Client: The target is a pectinesterase inhibitor domain-containing protein from Actinidia, with this sequence: MTIRATSEHTKLAISMASKITTNSETASQLASIVGDCKDSYIDALDNLKEMMNALPSRDVGIMNSMLSAAIMDFSDCDDEFSGLNSPLLEFDAKLTKMTSNGLALIKLWSFIVVEVHIGC

The starting design is a 72-residue minibinder: SLSPEDRRMLERVRSLYEEAARMLVAILESEAGGEEEEAQLERFQELLEELQQAVRSGKRNPAVREALREMF

Where do they meet?

Consultant: Mostly along the target's helices. Binder helix 1 covers a hydrophobic patch formed by target Met51, Leu55 and Ile106, and its end hydrogen-bonds to the target's N-terminal stretch. Binder helices 1 and 2 share target Leu105 and Trp109, and helix 2 continues past target Ile112, Glu115 and Val116. Every structure and binding change here is computed, not measured.

Client: Binder Leu28 rests against target Met51, Leu55 and Ile106, with backbone hydrogen bonds to Ile3 and Arg4. Could p.Leu28Ile boost affinity?

Consultant: No, it is predicted to reduce binding. Ile28 picks up target Met52 but loses Ile106 and the bond to Arg4. A side chain that branches next to the backbone probably fits this patch less well.

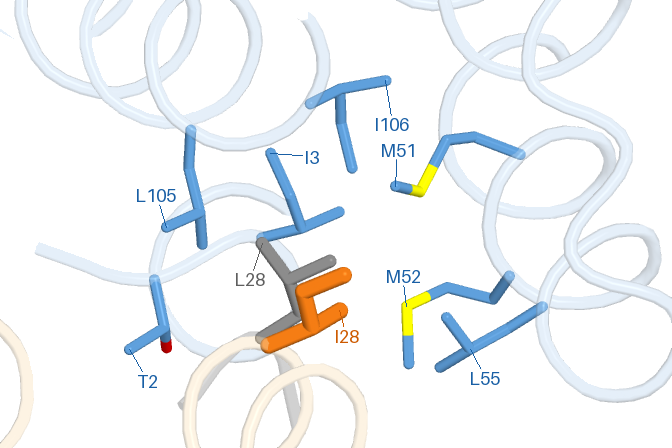
The p.Leu28Ile replacement beside target Ile3, Met51, Met52, Leu55 and Ile106, with the old side chain gray, the new one orange and target residues blue. Here and below, any dashes link polar atoms that lie close in one sampled model; a bond that most other predictions lack is treated as absent in the text.

Client: Binder Glu18 forms a salt bridge with target Arg58, and binder Arg65 grazes target Cys120. Does p.Glu18Leu + p.Arg65Thr make a weaker binder?

Consultant: Yes, a weaker one in the predictions. Neither new residue holds a steady target contact. Losing the charge pair is a plausible cause, though the two replacements cannot be separated.

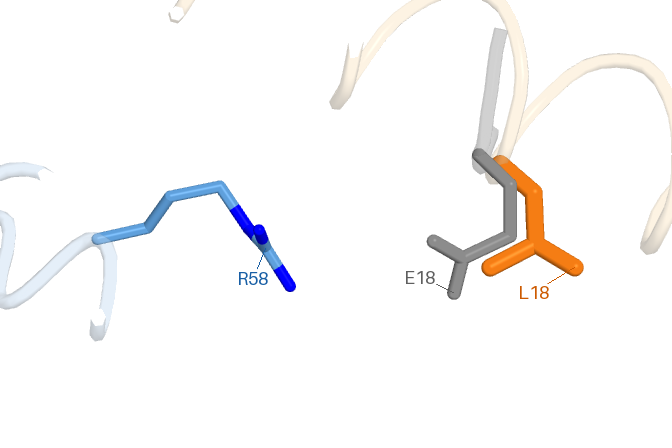
The p.Glu18Leu replacement with target Arg58.

Client: Binder Tyr17 lies against target Trp109. Does the design bind better with p.Tyr17Lys?

Consultant: Yes, it is predicted to bind better, and this variant becomes the reference, the design that further replacements build on. Lys17 still meets Trp109, as its long carbon chain allows. Binder Leu28 gains target Gly102, binder Gln52 hydrogen-bonds to target Glu115, and binder Arg69 reaches target Val116. The benefit may lie in these adjustments across the interface.

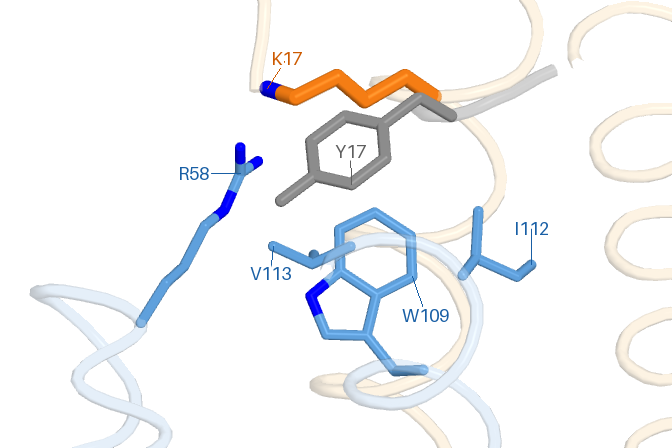
The p.Tyr17Lys replacement with target Arg58, Trp109, Ile112 and Val113.

Client: Binder Phe44 sits against target Leu105. Is p.Phe44Lys a gain-of-affinity replacement?

Consultant: No, it reduces predicted affinity. Lys44 still touches Leu105, but binder Lys17 leaves target Trp109 and binder Glu18 loses its salt bridge. A charged group is probably a poor match for this hydrophobic surface.

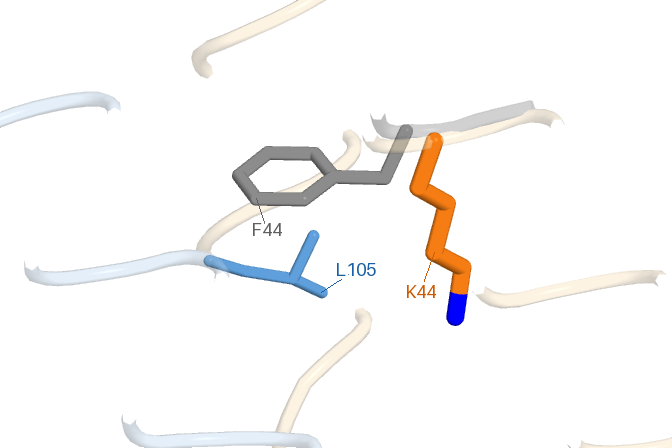
The p.Phe44Lys replacement with target Leu105, the old binder laid onto the new pose.

Client: Binder Phe72 covers target Ile112, Val113 and Val116. Assume p.Phe72Leu is introduced. Is binding predicted to drop?

Consultant: Yes, it is predicted to drop sharply. Leu72 keeps only Val116 of those three, while adding a backbone hydrogen bond to target His117. Leucine may be a poor stand-in for the broad ring in this arrangement of the binder's tail.

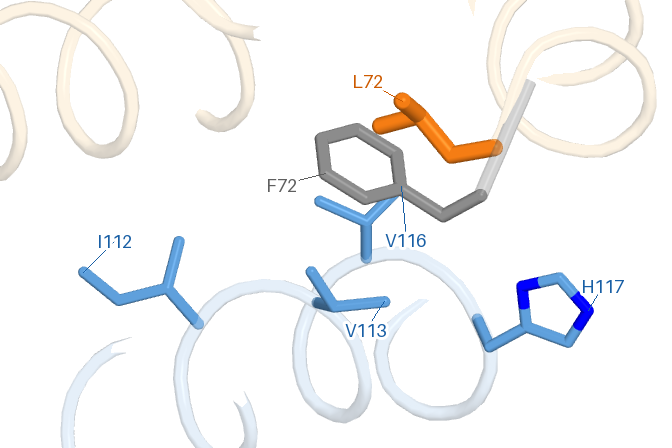
The p.Phe72Leu replacement with target Ile112, Val113, Val116 and His117.

Client: Binder Lys17 touches target Trp109, while binder Leu28 meets target Met51, Leu55, Gly102 and Ile106 and bonds to the Ile3 backbone. Should p.Lys17Trp + p.Leu28Val be avoided?

Consultant: Yes, predicted binding drops a long way. Trp17 contacts target Trp109 and Val113. Val28 touches target Ile3, Met52 and Leu55, but loses Met51, Gly102, Ile106 and the backbone bond. Valine's shorter reach may contribute, though this pair alone cannot assign the blame.

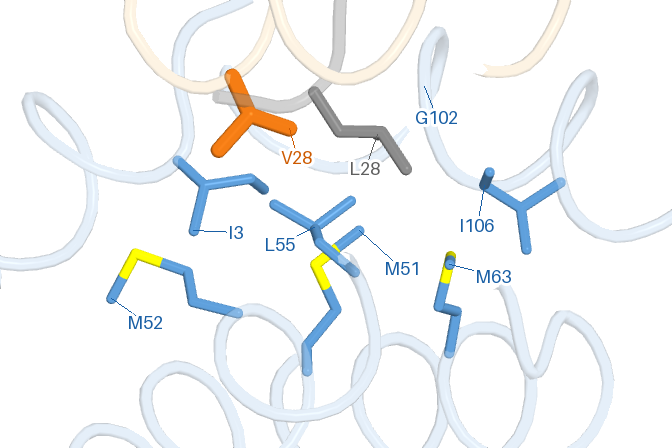
The p.Leu28Val replacement with target Ile3, Met51, Met52, Leu55, Gly102 and Ile106.

Client: Binder Glu29 leans on target Leu55, and its backbone hydrogen-bonds to target Arg4. Could p.Glu29Asn boost affinity?

Consultant: No, it is expected to reduce binding. Asn29 still bonds to Arg4 and touches Leu55, and it adds target Met52, so its own contacts do not explain the decline. Binder Lys17 comes close to target Arg58, and those like charges may repel.

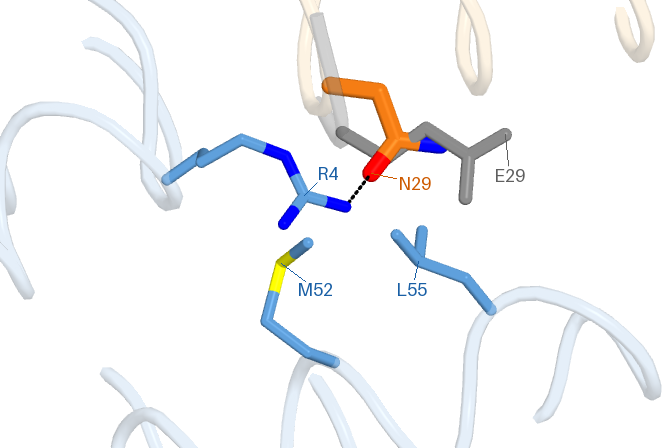
The p.Glu29Asn replacement with target Arg4, Met52 and Leu55.

Client: Binder Glu49 has no lasting target contact, and binder Phe72 covers target Ile112, Val113 and Val116. Does p.Glu49Ala + p.Phe72Pro make a weaker binder?

Consultant: Not weaker; it is predicted to be stronger, and both replacements join Lys17 in the reference. Ala49 has no lasting contact either, and Pro72 only brushes target His117. However, binder Lys17 trades target Trp109 for a hydrogen bond to His117, and the backbone of binder Leu68 bonds to His117 too. Proline may reshape the tail to allow these bonds, and alanine may steady helix 2, but neither can be credited alone.

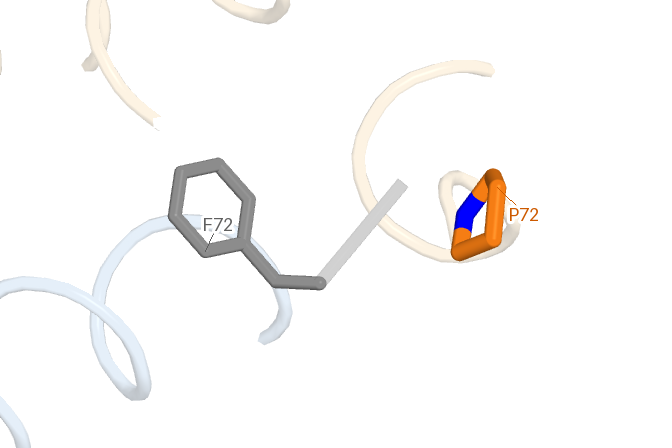
The p.Phe72Pro replacement, the old binder laid onto the new pose, with no target residue close enough to be drawn.

Client: Binder Leu51 contacts target Ile112, and binder Pro72 brushes target His117. Does the design bind better with p.Leu51Ile + p.Pro72Leu?

Consultant: No, much worse, as modelled. Ile51 keeps Ile112 and Leu72 settles on target Ile112 and Val116, but the hydrogen bonds from binder Lys17 to target His117 and from binder Lys59 to target Ile118 disappear. The new packing may come at their expense. Leu72 again accompanies a large decline, although Ile51 could share the responsibility.

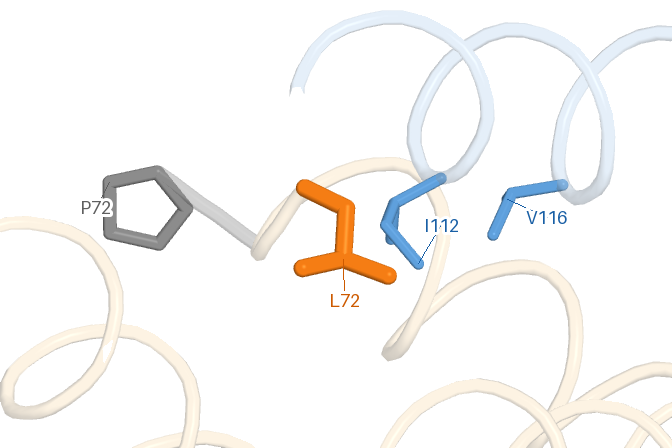
The p.Pro72Leu replacement with target Ile112 and Val116, the old binder laid onto the new pose.

Client: Binder Arg65 rests on target Gly119. Is p.Arg65Pro a gain-of-affinity replacement?

Consultant: No, computed affinity falls. Pro65 makes no steady target contact, and binder Lys59 swaps a hydrogen bond to the target's Glu115 backbone for one to Gly119. Proline lacks a backbone amide hydrogen and may disturb helix 3.

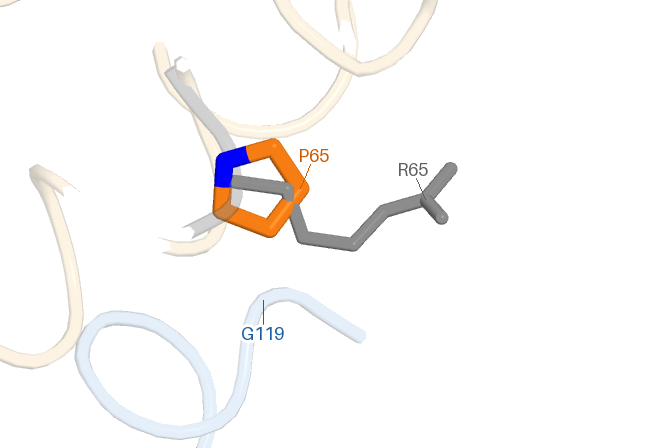
The p.Arg65Pro replacement with target Gly119.

Client: Binder Leu24 lies against target Leu105 and Trp109, and binder Val55 against target Glu115 and Val116. Assume p.Leu24Arg + p.Val55Met is introduced. Is binding predicted to drop?

Consultant: Yes, it is predicted to drop steeply. The binder cannot be placed reliably on the target, so there are no new contacts to interpret. Putting a charge into the hydrophobic centre is a likely problem, but the longer methionine could also interfere.

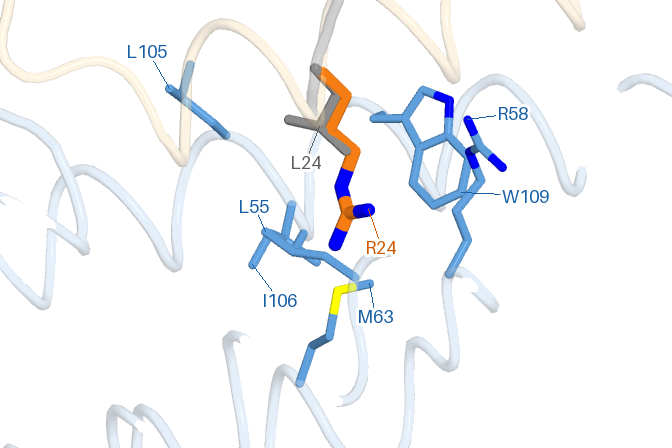
The p.Leu24Arg replacement with target Leu55, Arg58, Leu105, Ile106 and Trp109, the variant laid onto the earlier design's pose.

Client: Binder Lys17 hydrogen-bonds to target His117. Should p.Lys17Leu be avoided?

Consultant: Yes, expected binding drops greatly. The binder takes a different pose, with Leu17 against target Met51, Leu55, Gly102, Leu105, Ile106 and Trp109. That is largely the patch binder Leu28 occupies in earlier designs. Leucine cannot make lysine's side-chain hydrogen bond and may encourage a competing, poorer placement.

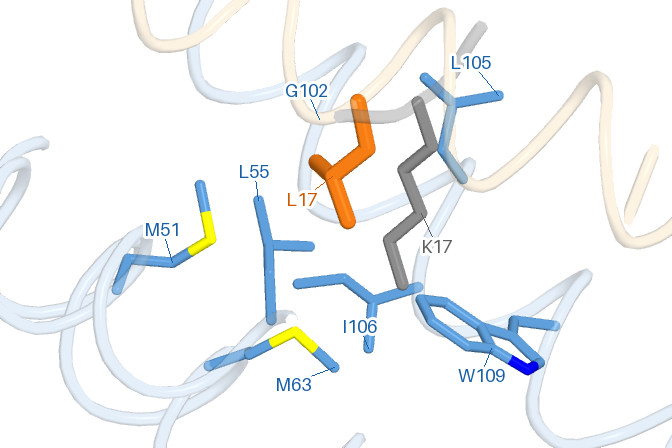
The p.Lys17Leu replacement with target Met51, Leu55, Leu105, Ile106 and Trp109, the old binder laid onto the new pose.

Client: Binder Ala20 just grazes target Trp109. Could p.Ala20Gly boost affinity?

Consultant: Yes, it is predicted to boost binding, and Gly20 enters the reference. It too only grazes Trp109, but binder Lys17 regains that ring and binder Leu28 regains target Met51 and Gly102, while binder Leu48 loses target Ile112. Glycine usually costs helix stability, yet removing a methyl group here may let helix 1 settle more snugly.

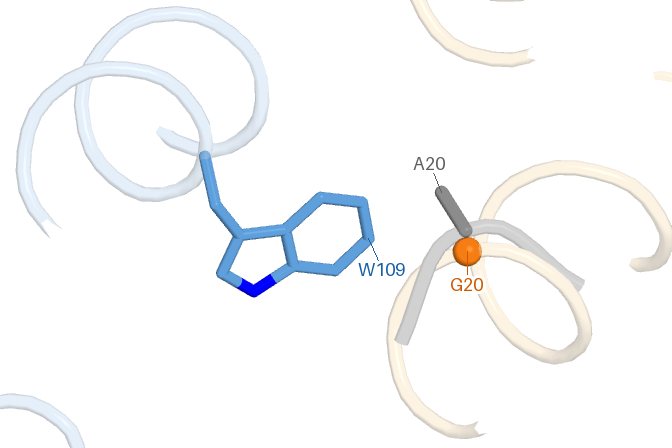
The p.Ala20Gly replacement with target Trp109.

Client: Binder Leu28 now meets target Met51, Leu55, Gly102 and Ile106, with a backbone bond to Ile3. Does the design bind better with p.Leu28Val alone?

Consultant: No, the prediction is worse. Val28 adds a backbone hydrogen bond to target Arg4 and touches Ile3, Met51 and Leu55, but misses Gly102 and Ile106. Isoleucine also loses Ile106, which suggests that leucine's shape is what reaches across this patch.

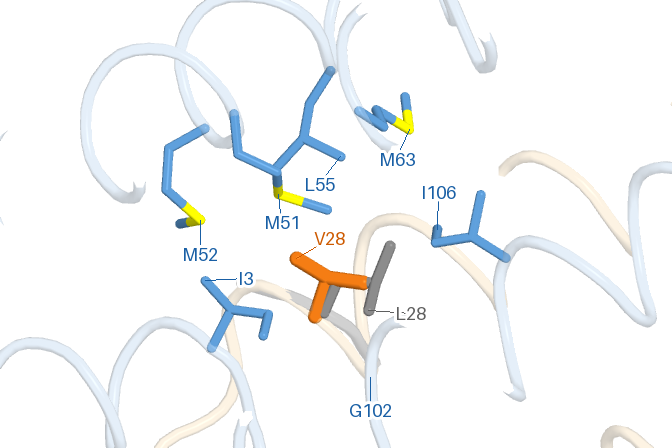
The p.Leu28Val replacement with target Ile3, Met51, Leu55, Gly102 and Ile106.

Client: The backbone of binder Leu68 hydrogen-bonds to target His117. Is p.Leu68Pro a gain-of-affinity replacement?

Consultant: No, it greatly reduces predicted affinity. Pro68 has no stable target contact, and binder Lys17 loses both target Trp109 and His117. Proline probably distorts helix 3 and with it the arrangement around that histidine.

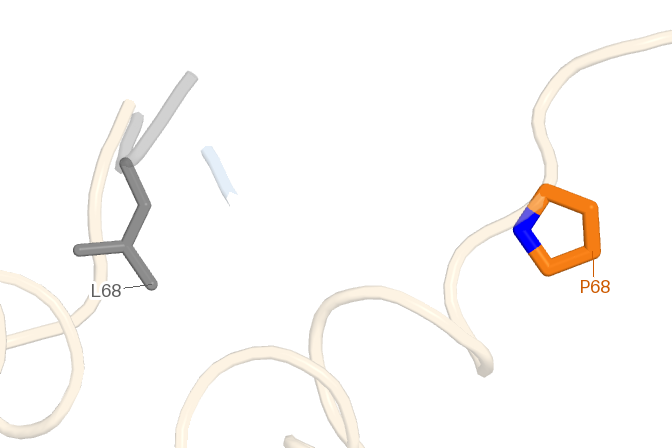
The p.Leu68Pro replacement, the old binder laid onto the new pose, with no target residue close enough to be drawn.

Client: The backbone of binder Met71 also bonds to target His117. Assume p.Met71Glu is introduced. Is binding predicted to drop?

Consultant: Yes, it is predicted to drop. Glu71 only skims His117, and binder Lys17 comes off target Trp109. Although the lost bond belongs to the backbone, the side chain may help hold that backbone in position.

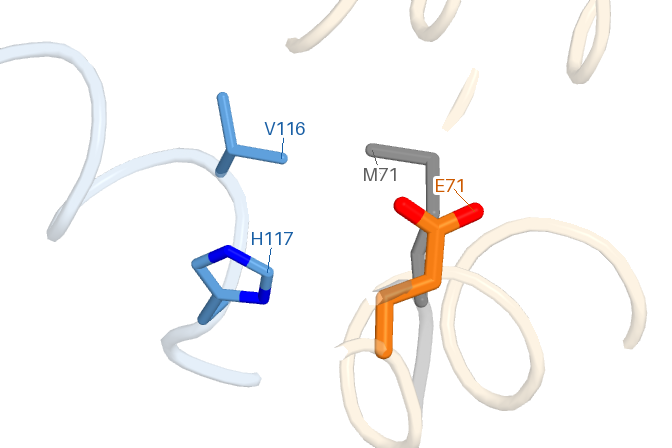
The p.Met71Glu replacement with target Val116 and His117.

Client: Binder Lys17 both lies on target Trp109 and bonds to target His117. Should p.Lys17Val be avoided?

Consultant: Yes, modelled binding drops sharply. The pose shifts, bringing Val17 against target Met51, Leu105 and Ile106. Binder Arg56 loses its salt bridge to target Glu115, and binder Leu68 its bond to His117. As with leucine, an aliphatic residue here seems to draw the binder toward another placement.

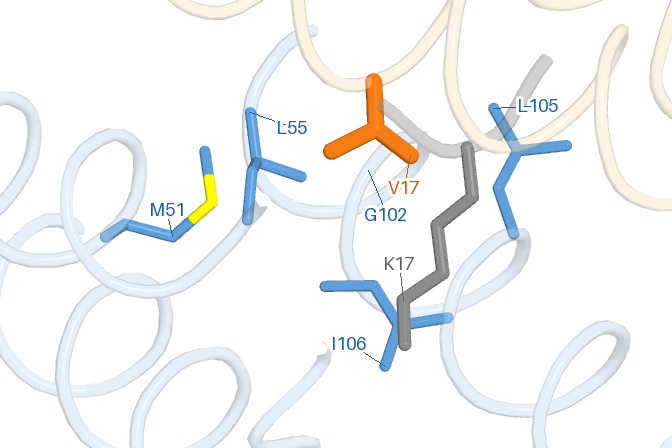
The p.Lys17Val replacement with target Met51, Leu55, Gly102, Leu105 and Ile106, the old binder laid onto the new pose.

Client: Binder Leu24 spans target Leu105 and Trp109, and binder Arg65 lightly touches target Cys120. Should p.Leu24Val + p.Arg65Glu be avoided?

Consultant: Yes, predicted binding drops. Val24 keeps Trp109 but loses Leu105, and Glu65 has no steady partner on the target. Valine may be too short to span both, although the charge reversal at binder position 65 could also matter.

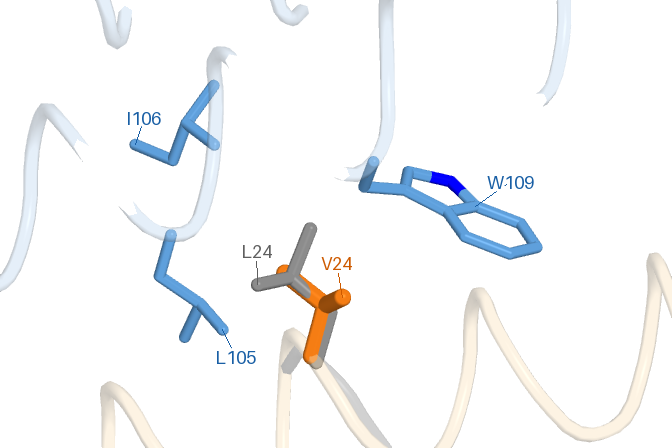
The p.Leu24Val replacement with target Leu105, Ile106 and Trp109.

Client: Which design comes out best overall?

Consultant: The one carrying p.Tyr17Lys + p.Ala20Gly + p.Glu49Ala + p.Phe72Pro. It is predicted to bind far better than the start, and its interface is modelled with confidence. Its sequence is: SLSPEDRRMLERVRSLKEEGARMLVAILESEAGGEEEEAQLERFQELLAELQQAVRSGKRNPAVREALREMP

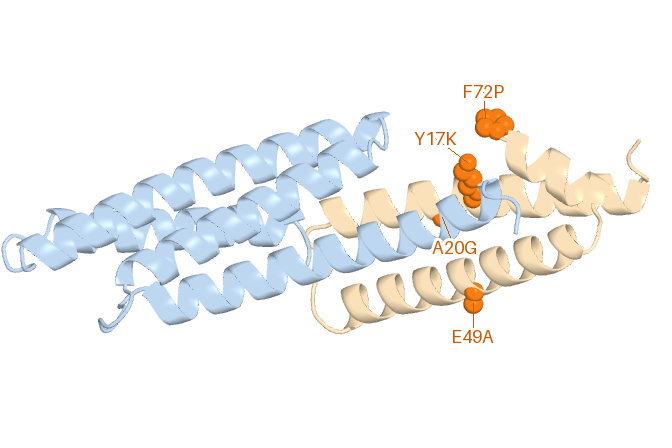
The whole final complex, with the target pale blue, the binder pale orange and the side chains that differ from the start as orange spheres.

Client: What does this target want from a binder?

Consultant: The predictions favor a hydrophobic centre with polar contacts at both ends. In the centre, they favor leucine at binder position 28, reaching target Met51, Leu55, Gly102 and Ile106, and binder Leu24 and Phe44 over target Leu105 and Trp109. Binder Leu48 and Leu51 extend that surface, and glycine is preferred to alanine at position 20. The evidence for binder positions 24 and 51 comes only from paired replacements.

At one end, they favor binder Glu29 beside target Arg4. At the other, they favor binder Lys17, whose chain lies on target Trp109 while it hydrogen-bonds to target His117, a partner it shares with the backbones of binder Leu68 and Met71. Binder Gln52, Arg56 and Lys59 engage target Glu115, and binder Glu18 pairs with target Arg58, though none of these four is tested alone. Binder Ala49 and Pro72 are favored as a pair.

On the binder, the predictions argue against valine or isoleucine at position 28, leucine or valine at 17, lysine at 44, proline at 65 or 68, glutamate at 71 and leucine at 72. Extra hydrophobic contacts appear to be a poor trade when they move the binder or break the hydrogen bonds around target His117.